The binder covers a largely hydrophobic surface of a DUF4440 domain-containing protein from an Acidobacteriota bacterium, running from an alanine-rich helix across several strands to the loops beside them. The binder's first helix makes most of the contacts, with support from a loop and a second helix.

Target: MPRILSWRQRSRREYVGKENDRTQAGQGRCETHFSRTGAGCGVNPLSADKRFFNALIASDTQVLGRILTDDFILIDVMSGSEITKPAFLAAIGSGQVKFKAIEPADNRVRLYQTTAIITGRTQMNGRLGDAPFTSNSRYTHVFVSQQNEWRLATAQGTPIAATTG

Starting binder: DSEREELRREAEILYQEMALLRGLYQMAVQSQGGNNPYSMSPENKRAFRRAFRRLQRRYERIQRRLQ

In silico complex, binder last:
Amino acid sequence: MPRILSWRQRSRREYVGKENDRTQAGQGRCETHFSRTGAGCGVNPLSADKRFFNALIASDTQVLGRILTDDFILIDVMSGSEITKPAFLAAIGSGQVKFKAIEPADNRVRLYQTTAIITGRTQMNGRLGDAPFTSNSRYTHVFVSQQNEWRLATAQGTPIAATTG
Amino acid sequence: DSEREELRREAEILYQEMALLRGLYQMAVQSQGGNNPYSMSPENKRAFRRAFRRLQRRYERIQRRLQ
Repeated sequence: MPRILSWRQRSRREYVGKENDRTQAGQGRCETHFSRTGAGCGVNPLSADKRFFNALIASDTQVLGRILTDDFILIDVMSGSEITKPAFLAAIGSGQVKFKAIEPADNRVRLYQTTAIITGRTQMNGRLGDAPFTSNSRYTHVFVSQQNEWRLATAQGTPIAATTG
Repeated sequence: DSEREELRREAEILYQEMALLRGLYQMAVQSQGGNNPYSMSPENKRAFRRAFRRLQRRYERIQRRLQ
């Protein structure tokens, strides 16, 4: 029996507060009670995960460089190769890969002191050069808290079988 | 020596970047194989080969310097 959780509604009530919408827009958006409601300027693991996906869509290697730990490893979903931070950033910054949309769903966050494990599903659309690609996978992201920031240490996905499984 | 160590590190980065691009290419082939009997257009294959060979040539130059 498949278990489907709408992360959109749960994220609103469990991990992402609406604190910045109540305060005066454009003024001190990080100095309110934001951290008590589970989200400073990217200080909770789900918020950091959203920043990671947004940085991929923007091809923003500077933001990615801040999100990834120095010893970050991605396990490539198709080849099983270990991809380190310098190689990952080089690939994103080269312009050979463009992510157009990344839609995470069914997120579950598990916290262990300074480690957070996020699992979920993603649908990704993009291009490699001029070649379009689509990816559907279950993913695991492991975040660690360093210097009061959640940083991504490991990422891996498993392709979702479309019809047979 | 420290120069050779840096070249090995650069070669390792290039190898990993090539692996990621190849993985994404395999995903792109799969994404076009649904109701389409042709997996990848010739234009898309050429675009991938161009990107991959750029990395491959850098990798080969470093390997020759390590010999």

Structures and outcomes here are computed rather than measured, with each change in binding reflecting how a structure prediction model rates that variant's interface. Each design is made from, and compared with, the best one so far, called the parent. All mutations are in the 67-residue binder, and any residue numbered above 67 is the target's.

Q: What does L20D, midway along the first helix, do?

A: Predicted affinity falls sharply. L20 rests against target I83, whereas the aspartate variant cannot be placed reliably. Burying a charge on this nonpolar patch is probably costly.

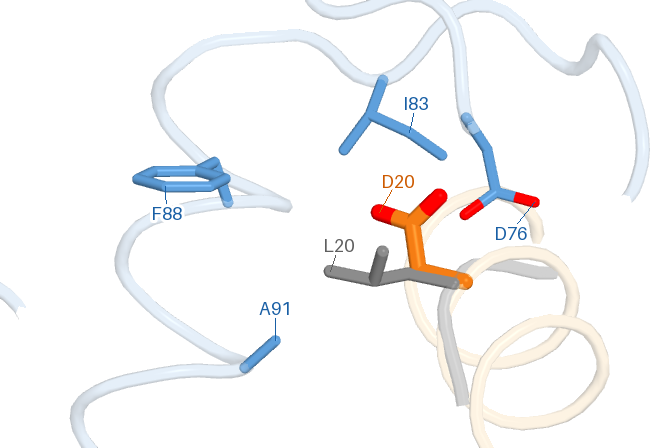
L20D laid onto the parent's pose, with the old side chain gray, the new one orange and target D76, I83, F88 and A91 blue. The close-ups each come from a single predicted structure, whose polar contacts are dashed; the discussion ignores those that don't recur across predictions.

Q: How does L20S fare?

A: It underperforms badly in silico, again with no dependable pose. Serine is neutral, so charge alone cannot explain both results; the likely common cause is losing leucine's hydrophobic fit against target I83.

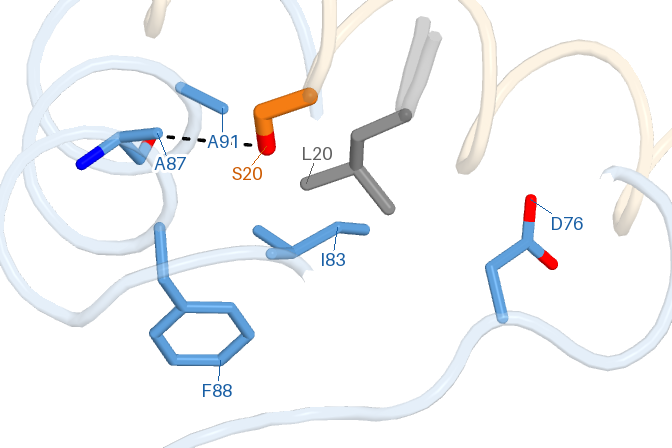
L20S beside target D76, I83, A87, F88 and A91.

Q: What comes of I13V, earlier in the same helix?

A: Predicted affinity is about unchanged, and the parent stays. Although the pose shifts, valine meets target P86 and A87 as isoleucine does, suggesting that the extra carbon matters little.

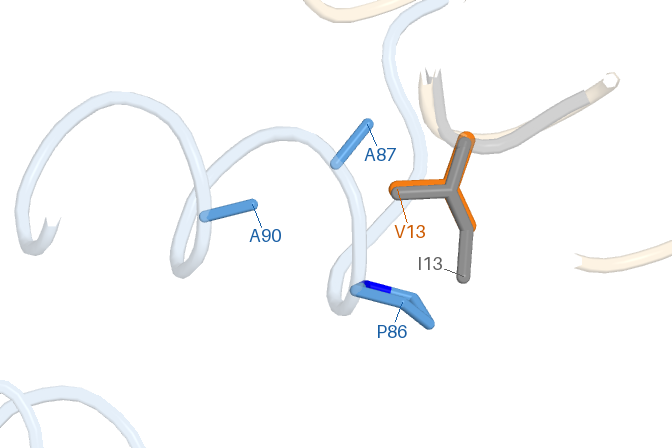
I13V near target P86, A87 and A90, with the parent laid onto the new pose.

Q: And E17I, one turn along from there?

A: It outperforms the parent in silico and is carried forward. Isoleucine keeps glutamate's contacts with target A90 and A91 and adds Q96, and a nonpolar side chain plausibly suits those alanines better. The binder also shifts, giving up some contacts while its L21 reaches target L128 and its S31 forms a backbone hydrogen bond with target A162.

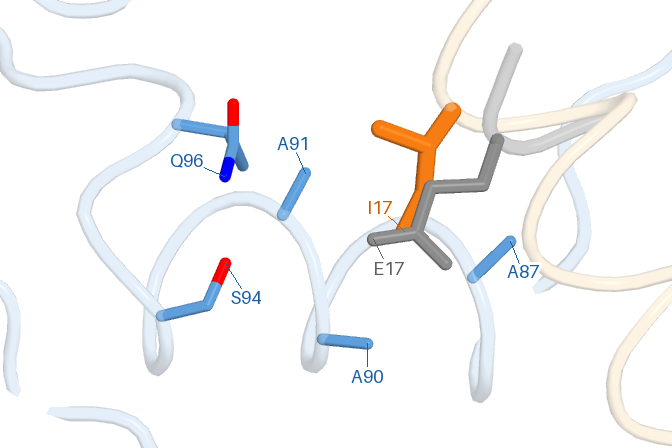
E17I among target A87, A90, A91, S94 and Q96.

Q: What is the effect of L21F in the first helix?

A: The predicted effect is negative. Leucine touches target Q96 and L128, and phenylalanine adds A91 and V97. But the pose moves, parting binder I17 and L55 from target Q96, and binder M40 from F133. Accommodating the ring may cost more than it gains.

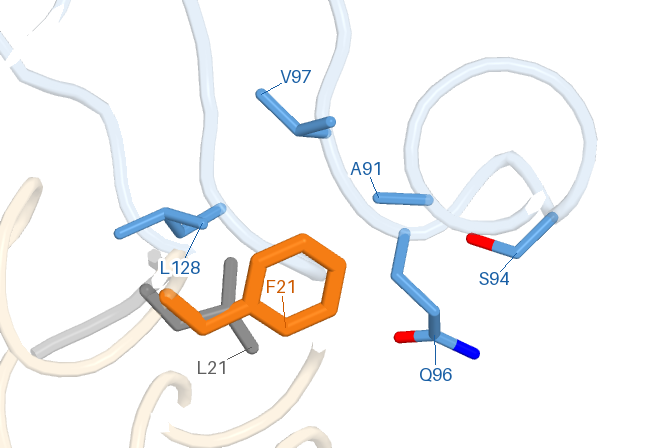
L21F with target A91, Q96, V97 and L128.

Q: How does Q16H/G33L/A47R, spanning both helices and the loop, compare?

A: It is inferior by the score. Binder Q16 hydrogen bonds to the backbone and side chain of target T84, while histidine retains only the contact with A87. L33 merely grazes the target, and R47 adds D130 to the existing A131 contact. The lost hydrogen bonds are a plausible cause, though no mutation is isolated.

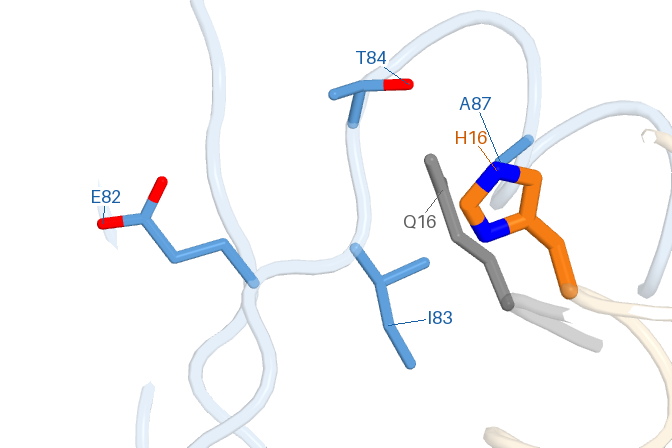
Q16H next to target E82, I83, T84 and A87.

Q: What happens with G23S/A28I/S31F/N44A?

A: The set is predicted to destabilize the complex greatly. S23 gains a hydrogen bond to target D76, I28 adds L128, and position 44 trades P132 for A131. F31 leans on M78 and A161 but forfeits serine's hydrogen bonds to the target backbone at N136 and I160. Losing that small polar anchor may outweigh the gains.

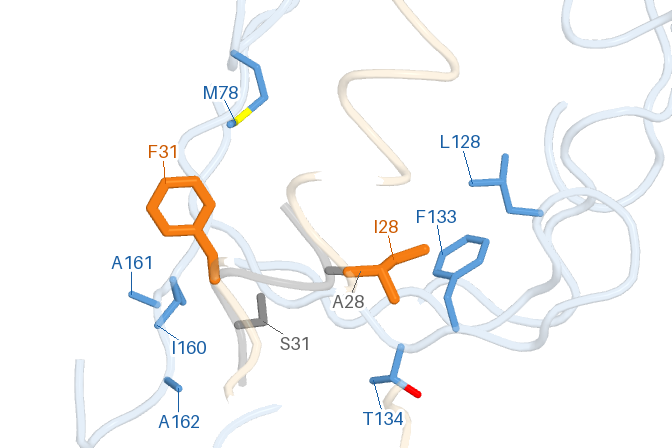
S31F and A28I with target M78, L128, F133, I160 and A161.

Q: Where does A19M/S31L/N36V leave the binder?

A: Predicted affinity drops steeply. M19 reaches target S81, and loop position 36 has no lasting contact either way. Leucine at 31 has no hydroxyl to offer and only skims N136 and I160, with the backbone bond to A162 gone too. Suspicion again falls on replacing serine.

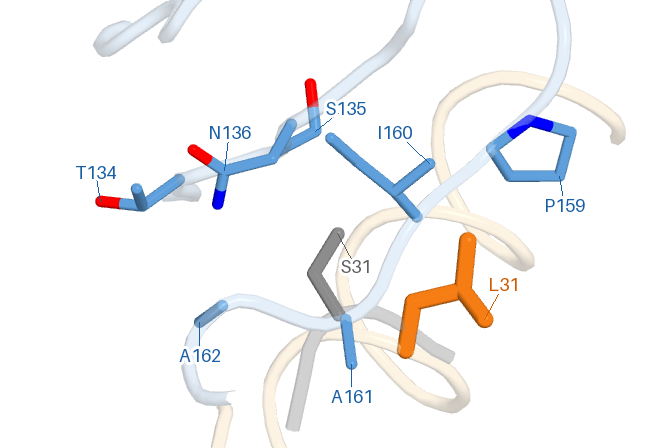
S31L near target S135, N136, I160 and A162.

Q: What does L21F/N44T/A51M do, with mutations in both helices?

A: Predicted affinity rises, and this becomes the parent. F21 adds target A91 to Q96 and L128. In the second helix, T44 meets D130 and A131 in place of P132, and M51 reaches Q96 where alanine has no stable contact. Since L21F alone underperforms, the gain seems to need one or both second-helix mutations, perhaps to support the shifted pose.

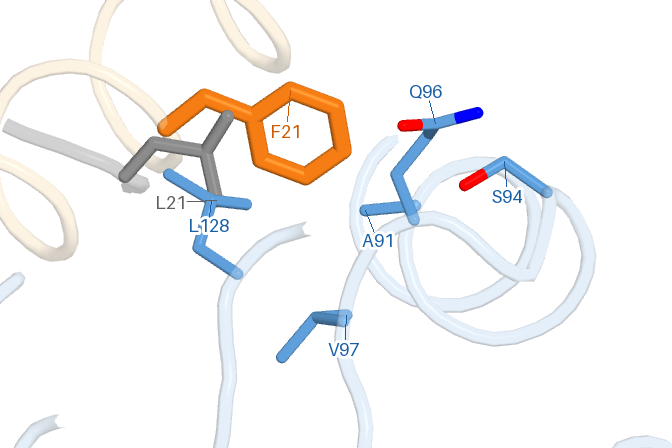
L21F amid target A91, S94, Q96, V97 and L128.

Q: How does G23W/L24M/M27Y/Y38V turn out?

A: It is far inferior by the score. W23 lies against target D76 and M78, and M24 exchanges L128 for F99. Y27 leaves M78, F133 and S135 to touch P159 and hydrogen bond to S137, while V38 stays unengaged. The contacts give no clear cause, although two larger rings might crowd the interface.

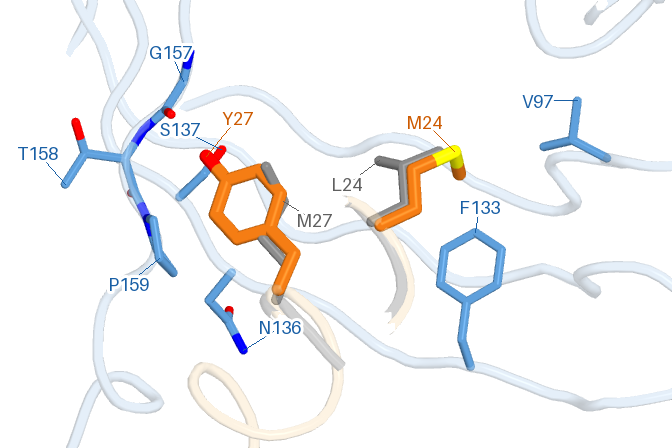
M27Y and L24M near target V97, F133, S137 and P159, with the parent laid onto the new pose.

Q: What about Y38G, in the binder's loop?

A: The predicted effect is neutral, so the parent stands. Neither residue holds a contact with the target, which suggests the ring is dispensable. A new hydrogen bond from binder Q32 to the backbone of target P132 brings no evident benefit.

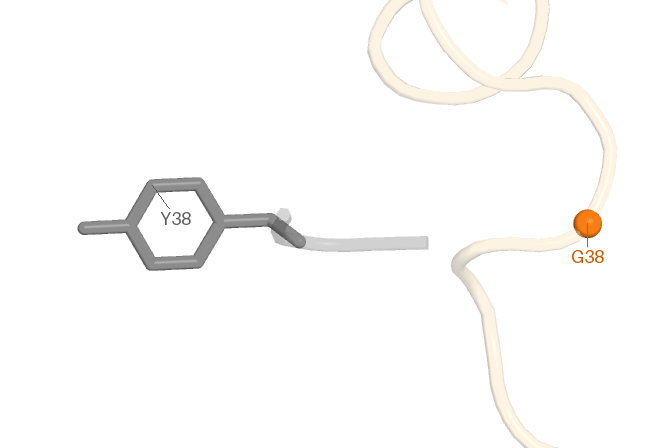
Y38G with the parent laid onto the new pose and no target residue close enough to draw.

Q: What follows from I17S/F21Y/S31Y, all in the first helix?

A: The design underperforms heavily in silico. Serine loosens isoleucine's contact with the target's alanines. Y21 adds hydrogen bonds to S94 and the backbone of A91, while Y31 spreads over M78 and P159 through A161 but loses serine's bond to the T134 backbone. Earlier designs point to positions 17 and 31, without separating their effects.

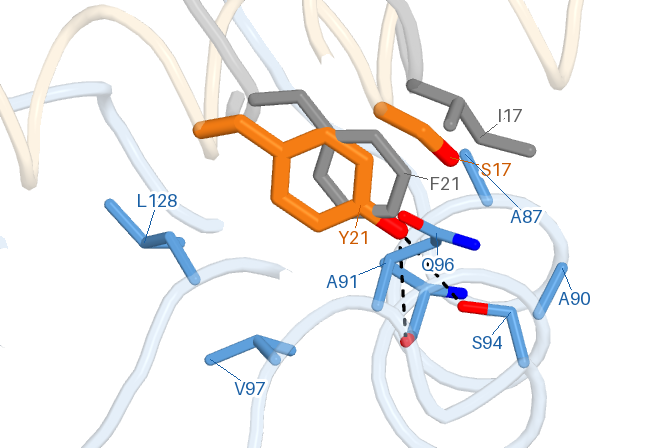
F21Y and I17S facing target A87, A90, A91, S94 and Q96.

Q: How does Y25V/Q30N/S31R compare with the parent?

A: Predicted affinity falls. Position 25 still only brushes target L128, and N30 loses glutamine's faint contact with M78. R31 lies along P132 and F133 instead of bonding to the T134 backbone, consistent with this site preferring a small hydrogen-bonding side chain.

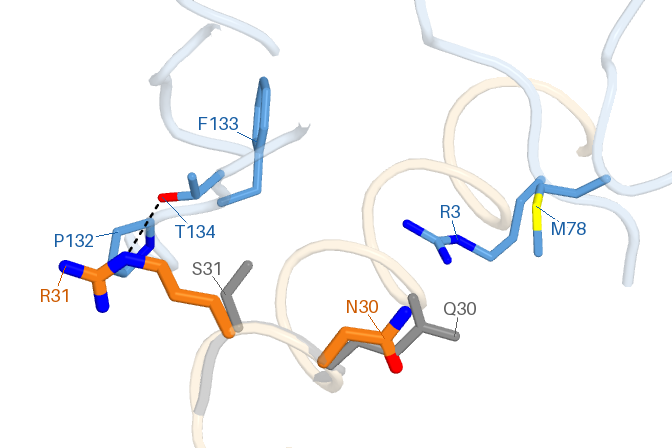
S31R and Q30N with target M78, P132, F133 and T134.

Q: What is the result of Y25F/M27N/Q30L/G34Q?

A: These mutations are predicted to stabilize the complex, and all are kept. L30 settles against target M78 and P159, natural partners for leucine, and its backbone hydrogen bonds to that of A162. N27 trades methionine's contacts for P159 and a hydrogen bond to S137. As the pose shifts, binder S31 regains its bonds to the N136 and I160 backbones. F25 remains marginal and Q34 unengaged. Credit cannot be assigned singly, and the S137 bond is no guarantee, since Y27 makes it in a much poorer design.

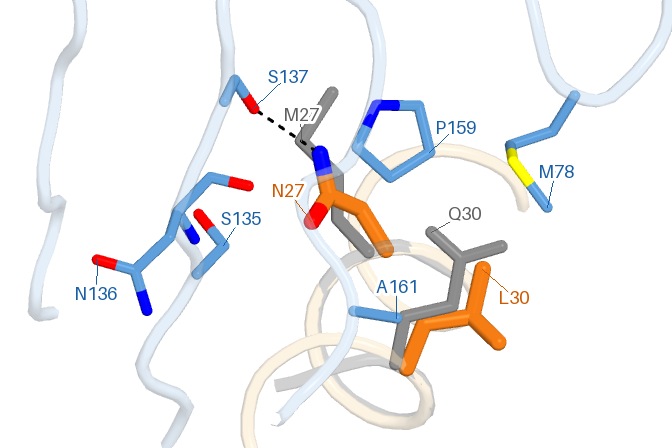
M27N and Q30L near target M78, S135, S137 and P159, with the parent laid onto the new pose.

Q: What does L20Y do in this parent?

A: The predicted effect is strongly negative. Leucine's contact with target I83 gives way to an uncertain placement of the binder. Tyrosine may be too bulky or too polar; together with aspartate and serine, it suggests a snug nonpolar site.

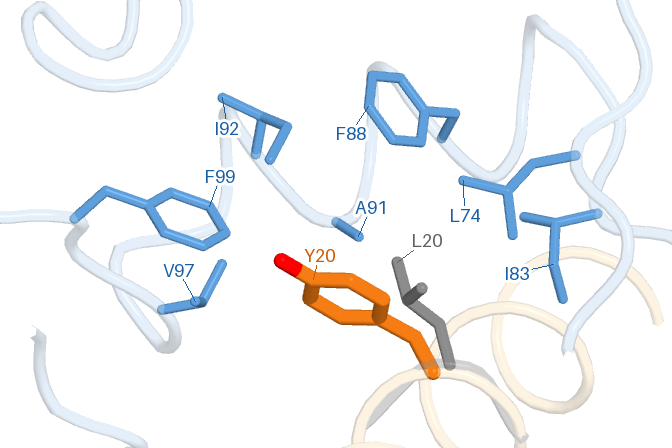
L20Y laid onto the parent's pose, among target L74, I83, F88, V97 and F99.

Q: How does L30I/Q34N/F48L fare?

A: It underperforms by a wide margin in silico. I30 still touches target M78 and P159, but the backbone bond with A162 passes to binder S31. L48 keeps L128 and adds A131, and N34 remains free. Binder L24, A28 and Q32 lose contact with target L128, F133 and T134, respectively. Isoleucine's branching near the backbone may disturb the helix end, but the contacts hardly explain so large a drop.

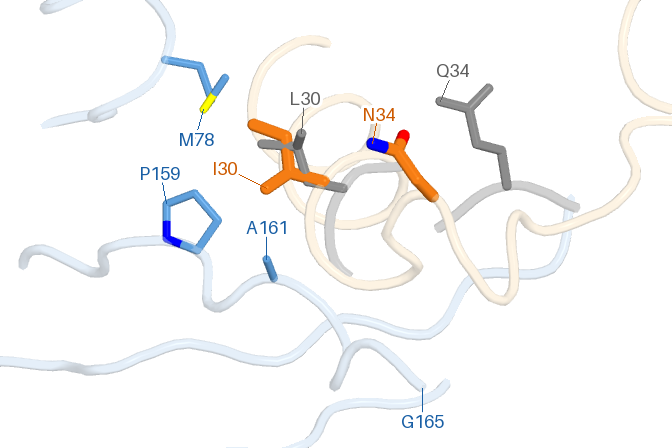
L30I and Q34N beside target M78, P159 and A161.

Q: And F25L/A28G/R54K?

A: Predicted affinity falls a long way, and no trustworthy pose emerges. In the parent, A28 sits against target F133, while F25 and R54 only graze L128 and Q96. Glycine removes a methyl group and tends to weaken helices, making A28G a reasonable but unproven suspect.

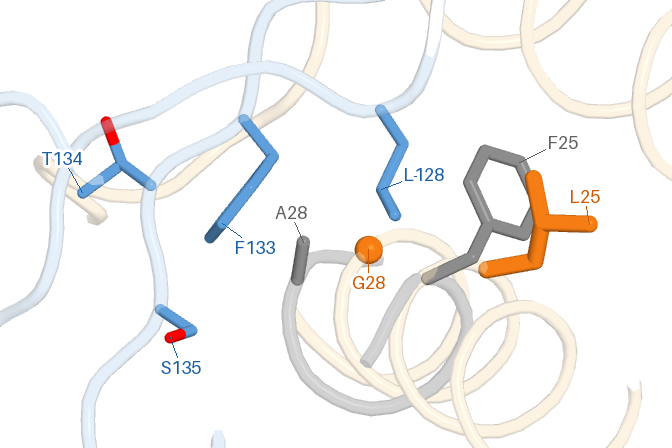
A28G and F25L laid onto the parent's pose, near target L128, F133, T134 and S135.

The best design overall carries E17I/L21F/Y25F/M27N/Q30L/G34Q/N44T/A51M and is far superior to the start by the score.

Final binder: DSEREELRREAEILYQIMALFRGLFQNAVLSQGQNNPYSMSPETKRAFRRMFRRLQRRYERIQRRLQ

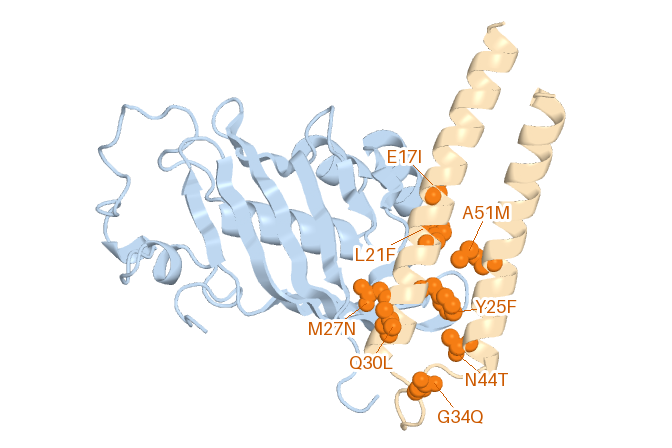
The whole final complex, with the target pale blue, the binder pale orange and side chains that differ from the start as orange spheres.

The predictions favor a first helix with a nonpolar face and precisely placed polar anchors. On the binder, that means isoleucine at 17 against the target's alanines, leucine at 20 against I83, leucine at 24 against L128, alanine at 28 against F133 and leucine at 30 against M78 and P159. The anchors are glutamine at 16, bonding to target T84, and serine at 31, bonding to the N136 and I160 backbones, joined by asparagine at 27 on S137. Phenylalanine at 21 is favored only alongside T44 and M51, which, with A47 and F48, hold the second helix against the target from L128 to P132. Positions 17 and 20 have support from single mutations, while most other preferences are inferred from combinations.

Valine at 13 and glycine at 38 appear harmless. The predictions disfavor charged, small polar or bulky polar residues at 20, and combinations that enlarge 31, remove the hydrogen bonds at 16, or put glycine at 28 or isoleucine at 30. Extra contacts from a bigger side chain do not reliably raise predicted affinity when they displace those already in place.